User: The target is nucleoside diphosphate kinase from leotiomyceta: MADEQTFIAIKPDGVQRGLVGPIISRFEQRGYKLVAIKLTKPGAEHLKEHYADLKDKPFFAGLVEYMNSGPICAMVWQGRDAVKTGRTLLGATNPLVSAPGTIRGDFAIDVGRNVCHGSDSVENAKKEIALWFKAGEVVDWASENAKWIYEKP

The starting minibinder is: SKRALIREYAASKVMLRGVIRKFAGTEAALERVKNSGDYALIERLDARRRFLDREMEGIQPYIRLLYLKIMAQ

Modelled complex:
Amino acid sequence: MADEQTFIAIKPDGVQRGLVGPIISRFEQRGYKLVAIKLTKPGAEHLKEHYADLKDKPFFAGLVEYMNSGPICAMVWQGRDAVKTGRTLLGATNPLVSAPGTIRGDFAIDVGRNVCHGSDSVENAKKEIALWFKAGEVVDWASENAKWIYEKP
Amino acid sequence: SKRALIREYAASKVMLRGVIRKFAGTEAALERVKNSGDYALIERLDARRRFLDREMEGIQPYIRLLYLKIMAQ
């Protein structure tokens, strides 16, 4: 469905490196519609909730500390197959095995500096969007380009 | 202490290598069964892949944090 949404975040390292614009461009050039964006410092409790499935891992506190070290650019992208294709656009979690042409393959070297996050399933995308954005912050708008991107309405 | 940080850094790199290996193995298993029609197995392997990916996503920022703390000593 062309109304599928995914959550994409640019991590503190991606923001510090000035990669917000290039990353947005990759999604727009693919044909996805931006429906929410904010630059935010969400705080440790928010990040603990985002990473709750990792709470019992020895690295959990350090992960939260790192992600809390600077601003994060949070985004929602909409379009057909947004979750799976969004992760394809990002590339592999390990940038050294990410294909050229992906965000991580073009912009990242170290796994610990992989720049960005994308939802791994439609179910998790819905949870992440609800965690990071209030209902009114996700904008319902119609792109004039839809007929150039999709064959069928 | 600096020595304790260095030990934890080394241990975390070992942990990461293990998770990377498990992730690659899970992807190989998915490739072998992708056309099998066993959708329950495919979903179990995909869920395992997704969790291993989350683990890799979490370990790597931690390793970088440890490195920065070591360099700050």
């Amino acid at each position: 469905m062309a109304d599928e949404q995914t959550f994409i975040a640019i991590k503190p390292d991606g923001v510090q490196r000035g990669l917000v614009g290039p990353i947005i461009s990759r999604f727009e050039q693919r044909g996805y519609k931006l429906v929410a964006i904010k630059l935010t410092k969400p705080g440790a409790e928010h990040l603990k909730e985002h990473y709750a499935d990792l709470k019992d891992k020895p690295f959990f506190a350090g992960l939260v500390e790192y992600m809390n070290s600077g601003p994060i650019c949070a985004m929602v992208w909409q379009g057909r197959d947004a979750v799976k294709t969004g992760r394809t656009l990002l590339g592999a979690t390990n940038p050294l095995v990410s294909a050229p042409g992906t965000i991580r393959g073009d912009f990242a070297i170290d796994v610990g500096r992989n720049v960005c996050h994308g939802s791994d399933s439609v179910e998790n995308a819905k949870k992440e969007i609800a965690l990071w954005f209030k209902a009114g912050e996700v904008v319902d708008w119609a792109s004039e380009n839809a007929k150039w991107i999709y064959e069928k309405p | 202490s600096k020595r304790a940080l260095i030990r934890e850094y080394a241990a975390s790199k070992v942990m990461l290598r293990g998770v990377i290996r498990k992730f690659a193995g899970t992807e190989a298993a998915l490739e072998r069964v992708k056309n099998s029609g066993d959708y329950a197995l495919i979903e179990r392997l995909d869920a395992r892949r997704r969790f291993l990916d989350r683990e890799m996503e979490g370990i790597q920022p931690y390793i970088r944090l440890l490195y920065l703390k070591i360099m700050a000593q």

All structures here are computed, so every effect on binding is a prediction rather than a measurement.

In round 1, what do the binder mutations R54→I and K69→E do?

Expert: The design is predicted to bind far worse, and the model cannot place it reliably. Binder R54 and K69 form salt bridges with target D53 and E65, respectively. Removing one positive charge and reversing the other probably costs both. The starting design remains the incumbent, the best so far.

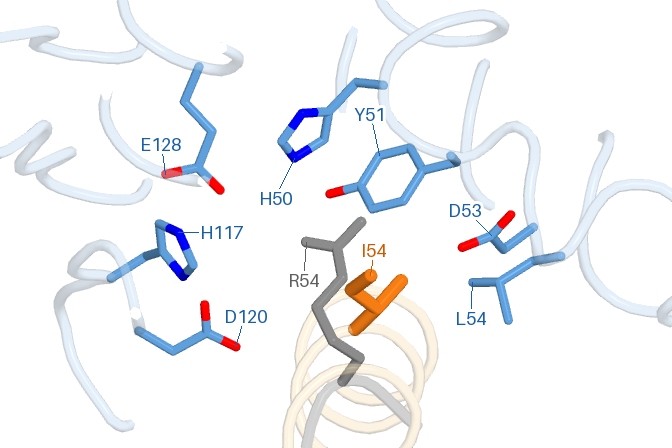
R54→I near target D53, L54 and D120, with the old side chain gray, the new one orange and target residues blue. The close-ups each come from a single predicted structure, whose polar contacts are dashed; a bond that most other predictions lack is treated as absent in the text.

User: What about Q60→R?

Expert: Predicted affinity is much higher, and this becomes the incumbent. The glutamine lies against target V111, whereas the arginine meets target N114. Binder R64 also gains a salt bridge with target D13, so part of the benefit may be indirect.

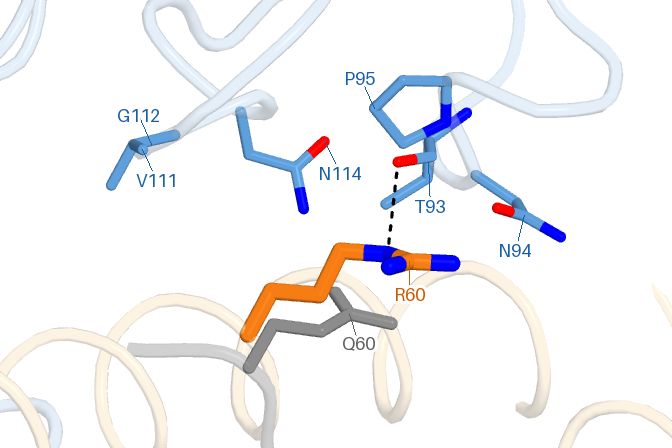
Q60→R beside target T93, V111 and N114.

User: With R60 in place, how do P61→V and L65→Y fare?

Expert: Predicted binding is about the same, so neither is kept. Valine retains proline's contacts with target L63 and Y66 and adds target K11. Tyrosine adds a hydrogen bond to target E65, but binder K69 loses its salt bridge to that residue. The gains and losses may cancel.

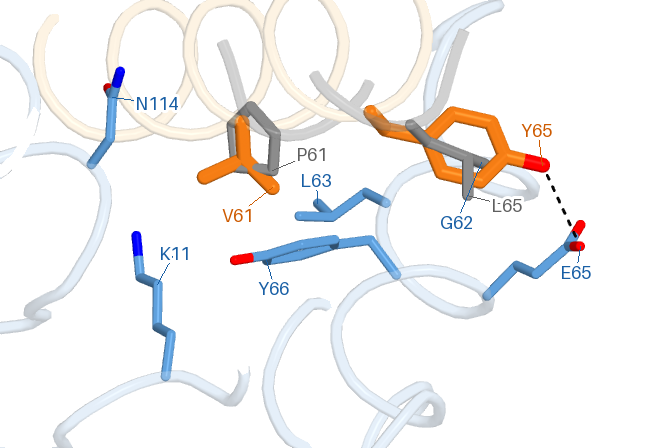
P61→V and L65→Y with target K11, L63, E65 and Y66.

User: Round 4 tries R64→I. What happens?

Expert: It is computed to be unfavorable. Isoleucine still touches target D13 and Y66 and adds target R113, but cannot make arginine's salt bridge with D13. Binder F51 also leaves target L54 and K57. These losses may outweigh new contacts elsewhere with target T93 and V111. R64 stays.

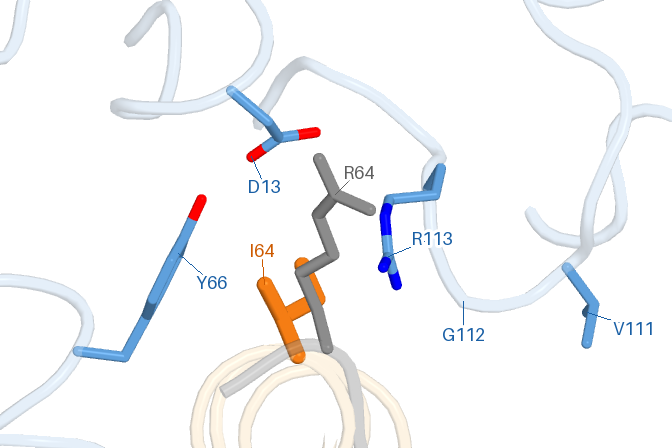
R64→I beside target D13, Y66 and R113.

User: And E55→L with K69→F?

Expert: By the model, this design is far less likely to bind, and it is dropped. In the incumbent, E55 pairs with target K57, and K69 with target E65. Hydrophobic replacements can form neither salt bridge, which may be why no dependable complex emerges.

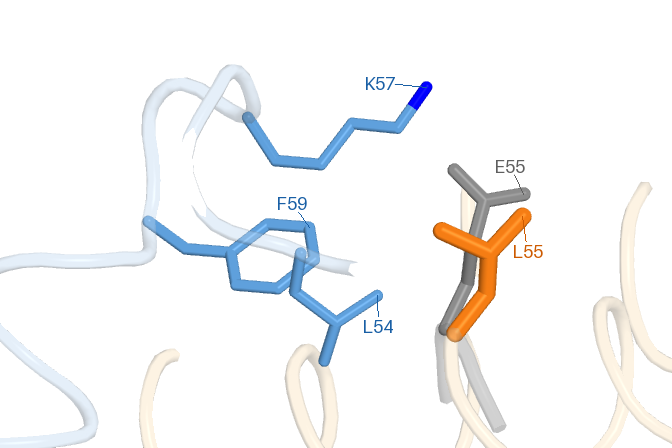
E55→L near target L54, K57 and F59.

User: What comes of F51→I and Y62→W?

Expert: They are predicted to diminish binding sharply, and the incumbent stands. Binder F51 rests against target L54 and K57, while the smaller isoleucine finds no lasting partner. Tryptophan keeps tyrosine's contacts with target F59 and G62, but binder P61 loses target L63 and binder R64 loses target Y66. Either mutation could be responsible.

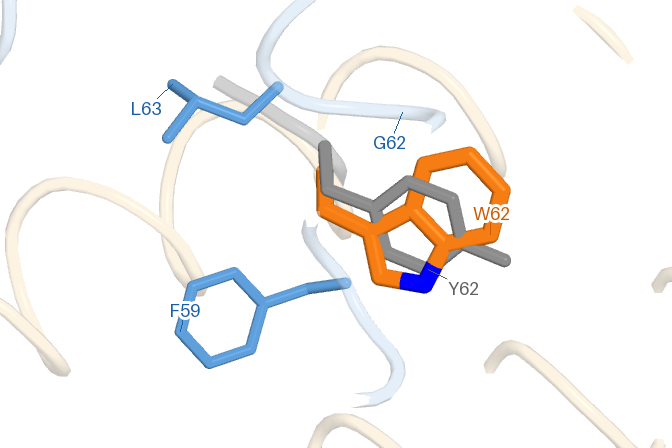
Y62→W beside target F59, G62 and L63.

User: How does the binder's D53→L do?

Expert: Predicted affinity is far lower, with no trustworthy placement on the target. The aspartate makes a salt bridge with target R87 and a hydrogen bond to target T93. Leucine can make neither, and since it is the only change, these polar links look like an anchor. Binder D53 stays.

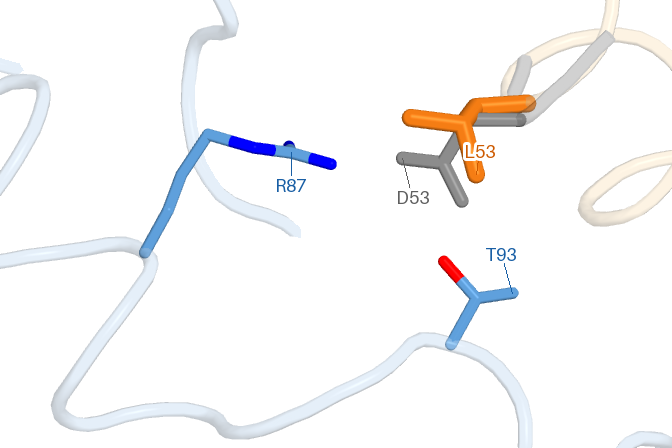
Binder D53→L with target R87 and T93.

User: Round 8 combines R64→Y and L65→R. What is the result?

Expert: The pair is computed to be strongly unfavorable and is discarded. Tyrosine removes the charge that pairs with target D13, while arginine replaces a leucine lying along target G62, E65 and Y66. Both could disturb the fit, but the modelled complex is too uncertain to show how.

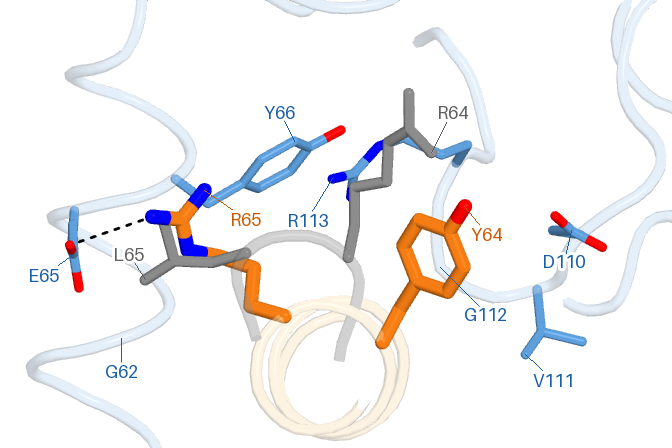
R64→Y and L65→R near target E65, Y66 and R113.

User: What about P61→D with R64→L?

Expert: This design is predicted to bind better and becomes the incumbent. Aspartate keeps proline's contacts with target L63 and Y66 and adds a salt bridge to target K11. Leucine gives up the bridge to target D13, but still touches target D13 and Y66 and now reaches target R113. Binder R54 also gains a bridge to target E128. Pairing with the lysine is a plausible source of the gain, though neither mutation is tested alone.

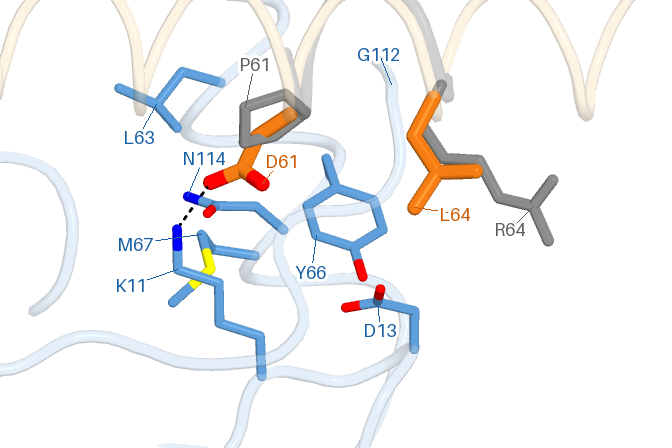
P61→D and R64→L among target K11, D13, L63 and Y66.

User: On that background, what does F51→I do by itself?

Expert: It lowers predicted affinity, so F51 is retained. Isoleucine again fails to hold phenylalanine's contacts with target L54 and K57, and the bridge from binder R54 to target E128 disappears. The ring probably supplies the reach needed to meet this target loop.

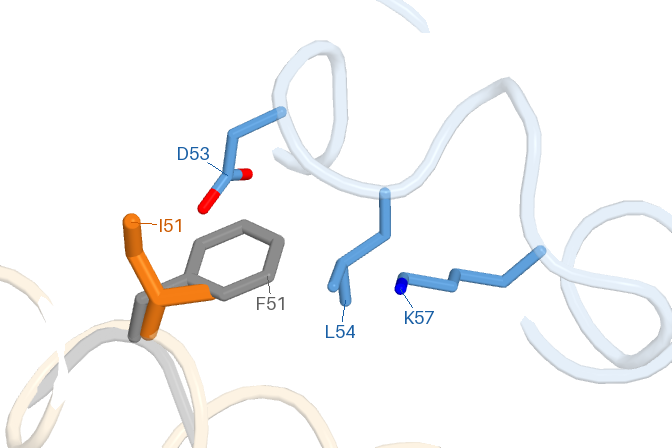
F51→I beside target D53, L54 and K57.

User: How do D61→Y and L65→N turn out?

Expert: The model finds binding much less likely and settles on no convincing arrangement. Tyrosine puts a bulky, neutral ring where binder D61 pairs with target K11. Asparagine offers less hydrophobic surface than leucine to target G62, E65 and Y66. Either may hurt, and neither is kept.

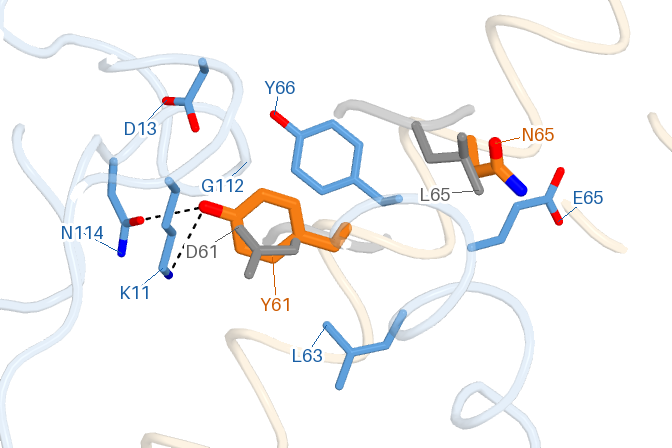
D61→Y and L65→N near target K11, L63, E65 and Y66.

User: Round 12 brings M56→I and R60→Q. What follows?

Expert: Together they are predicted to boost binding, giving a new incumbent. Methionine only grazes target T93, whereas isoleucine sits against it. Binder R60 by now hydrogen-bonds to the backbone of target T93 and V111. Glutamine keeps those bonds, shifts its packing to target G112 and N114, and adds a hydrogen bond to N114. Binder L16 also meets target V111.

This reverses round 2, but with different neighbors at binder positions 56, 61 and 64. The preferred residue at 60 may depend on its surroundings, or I56 may supply the gain.

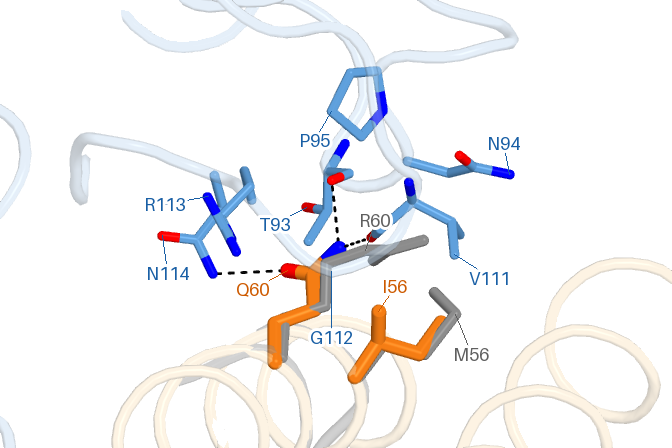
M56→I and R60→Q with target T93, V111, G112 and N114.

User: From there, what do R54→K and L64→V do?

Expert: The design is predicted to bind worse and is set aside. Lysine preserves the salt bridge to target D53 and touches target L54, but the shorter valine loses leucine's contact with target D13. A backbone hydrogen bond between binder E57 and target N114 also goes. Either loss could contribute.

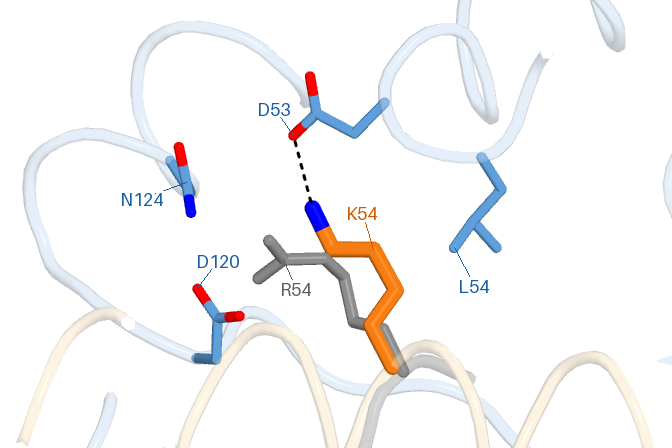
R54→K near target D53, L54 and D120.

User: And E55→R with L64→F?

Expert: This combination is computed to be unfavorable, so the incumbent holds. Arginine still touches target K57 and F59, but puts a positive charge by the lysine that glutamate pairs with. Phenylalanine adds contact with target G112 while binder Q60 loses it. Both repulsion and crowding are plausible causes.

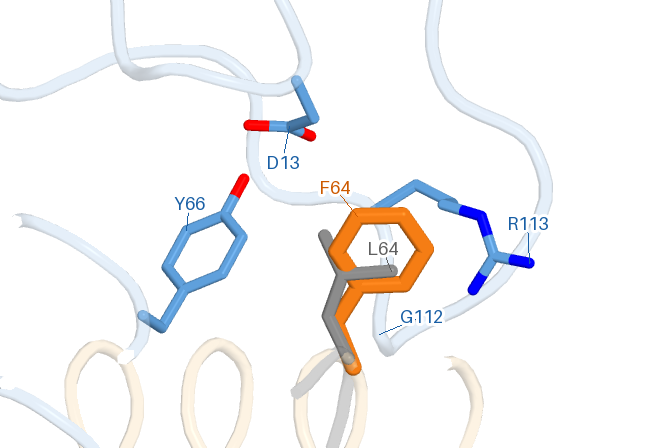
L64→F among target D13, Y66, G112 and R113.

User: What is the effect of R50→F and E55→D?

Expert: Predicted affinity is much lower, and both are dropped. The mutated residues' own contacts do not explain it: phenylalanine still meets target D120, and aspartate still bridges to target K57. However, binder F51 loses target D53, L54 and K57, suggesting a poorer fit along that loop.

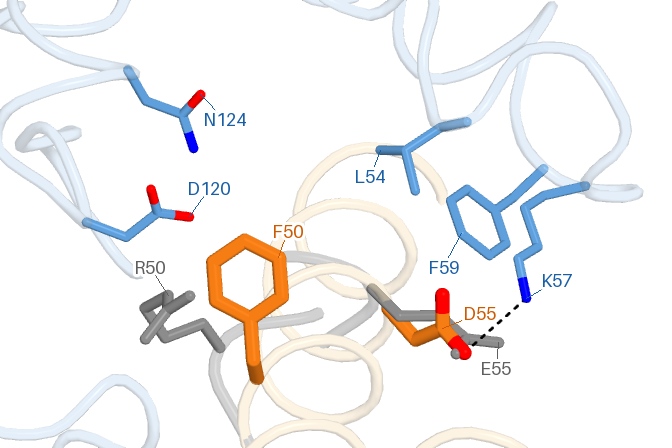
R50→F and E55→D with target K57, F59 and D120.

User: How about I20→M and G58→A?

Expert: By the model, binding is about as likely as before, so the incumbent stays. Methionine firms up a marginal contact with target N94 and V111, and alanine does likewise with target F59 and L63. Binder E57 gains a salt bridge to target R104, while binder F51 loses target D53. The added contacts bring no clear predicted benefit.

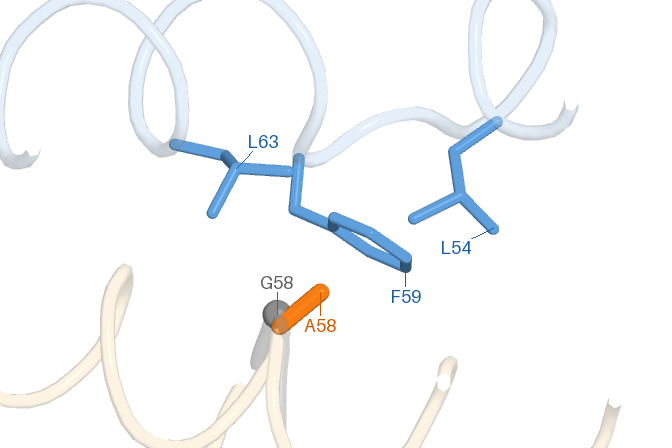
G58→A beside target L54, F59 and L63.

User: What happens with E57→Q and D61→E?

Expert: They are predicted to diminish binding and are not kept. Glutamine trades binder E57's salt bridge with target K11 for a hydrogen bond and loses its bonds to target N114 and H117. The longer glutamate at 61 still pairs with target K11 but approaches the like charge of target D13. Either could weaken this polar network.

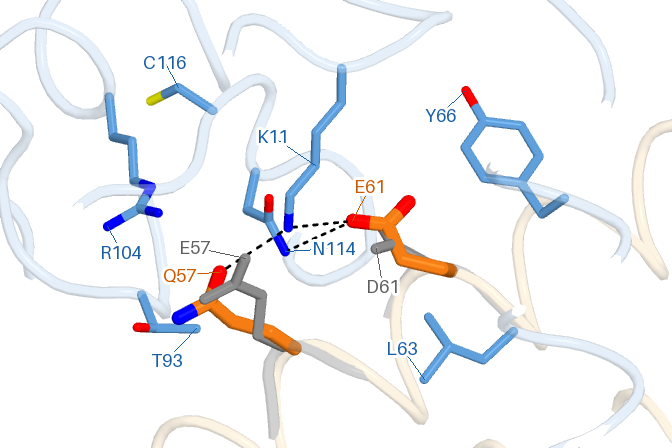
E57→Q and D61→E among target K11, Y66, T93 and N114.

User: Which design is best overall?

Expert: The incumbent from round 12, which is predicted to bind far better than the start. It carries M56→I, P61→D and R64→L, with position 60 back to glutamine.

Its sequence is: SKRALIREYAASKVMLRGVIRKFAGTEAALERVKNSGDYALIERLDARRRFLDREIEGIQDYILLLYLKIMAQ

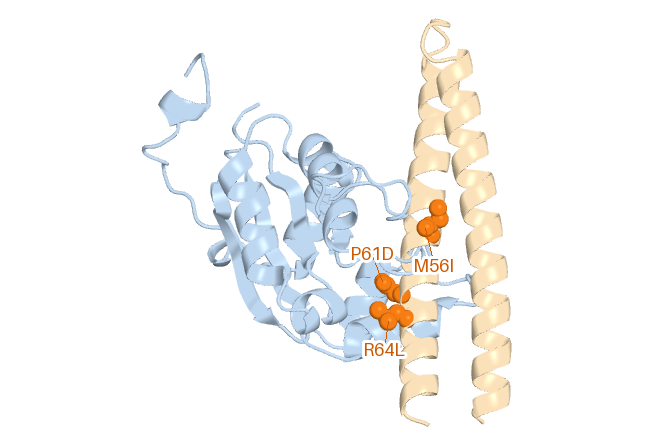
The whole final complex, with the target pale blue, the binder pale orange and side chains that differ from the start as orange spheres.

User: What does this target want from a binder?

Expert: The predictions favor matched charges along the binder's second helix. Acidic E57 and D61 share target K11, binder D53 pairs with target R87, and binder E55 with target K57. Basic R54 and K69 meet target D53 and E65.

Around these, they favor an aromatic F51 against target L54 and K57, and a hydrophobic I56 on target T93 alongside a Q60 that hydrogen-bonds to the target's loops. Binder Y62 and L65 cover the target helix around G62, and leucine suits binder position 64 when accompanied by D61.

They disfavor swapping salt-bridging residues for hydrophobic ones without a compensating gain, placing like charges together, and shrinking F51 to isoleucine. Extra packing alone does not reliably raise predicted affinity. The cases for binder F51 and D53 rest on single mutations, while most other preferences are inferred from pairs or from contacts and are less certain.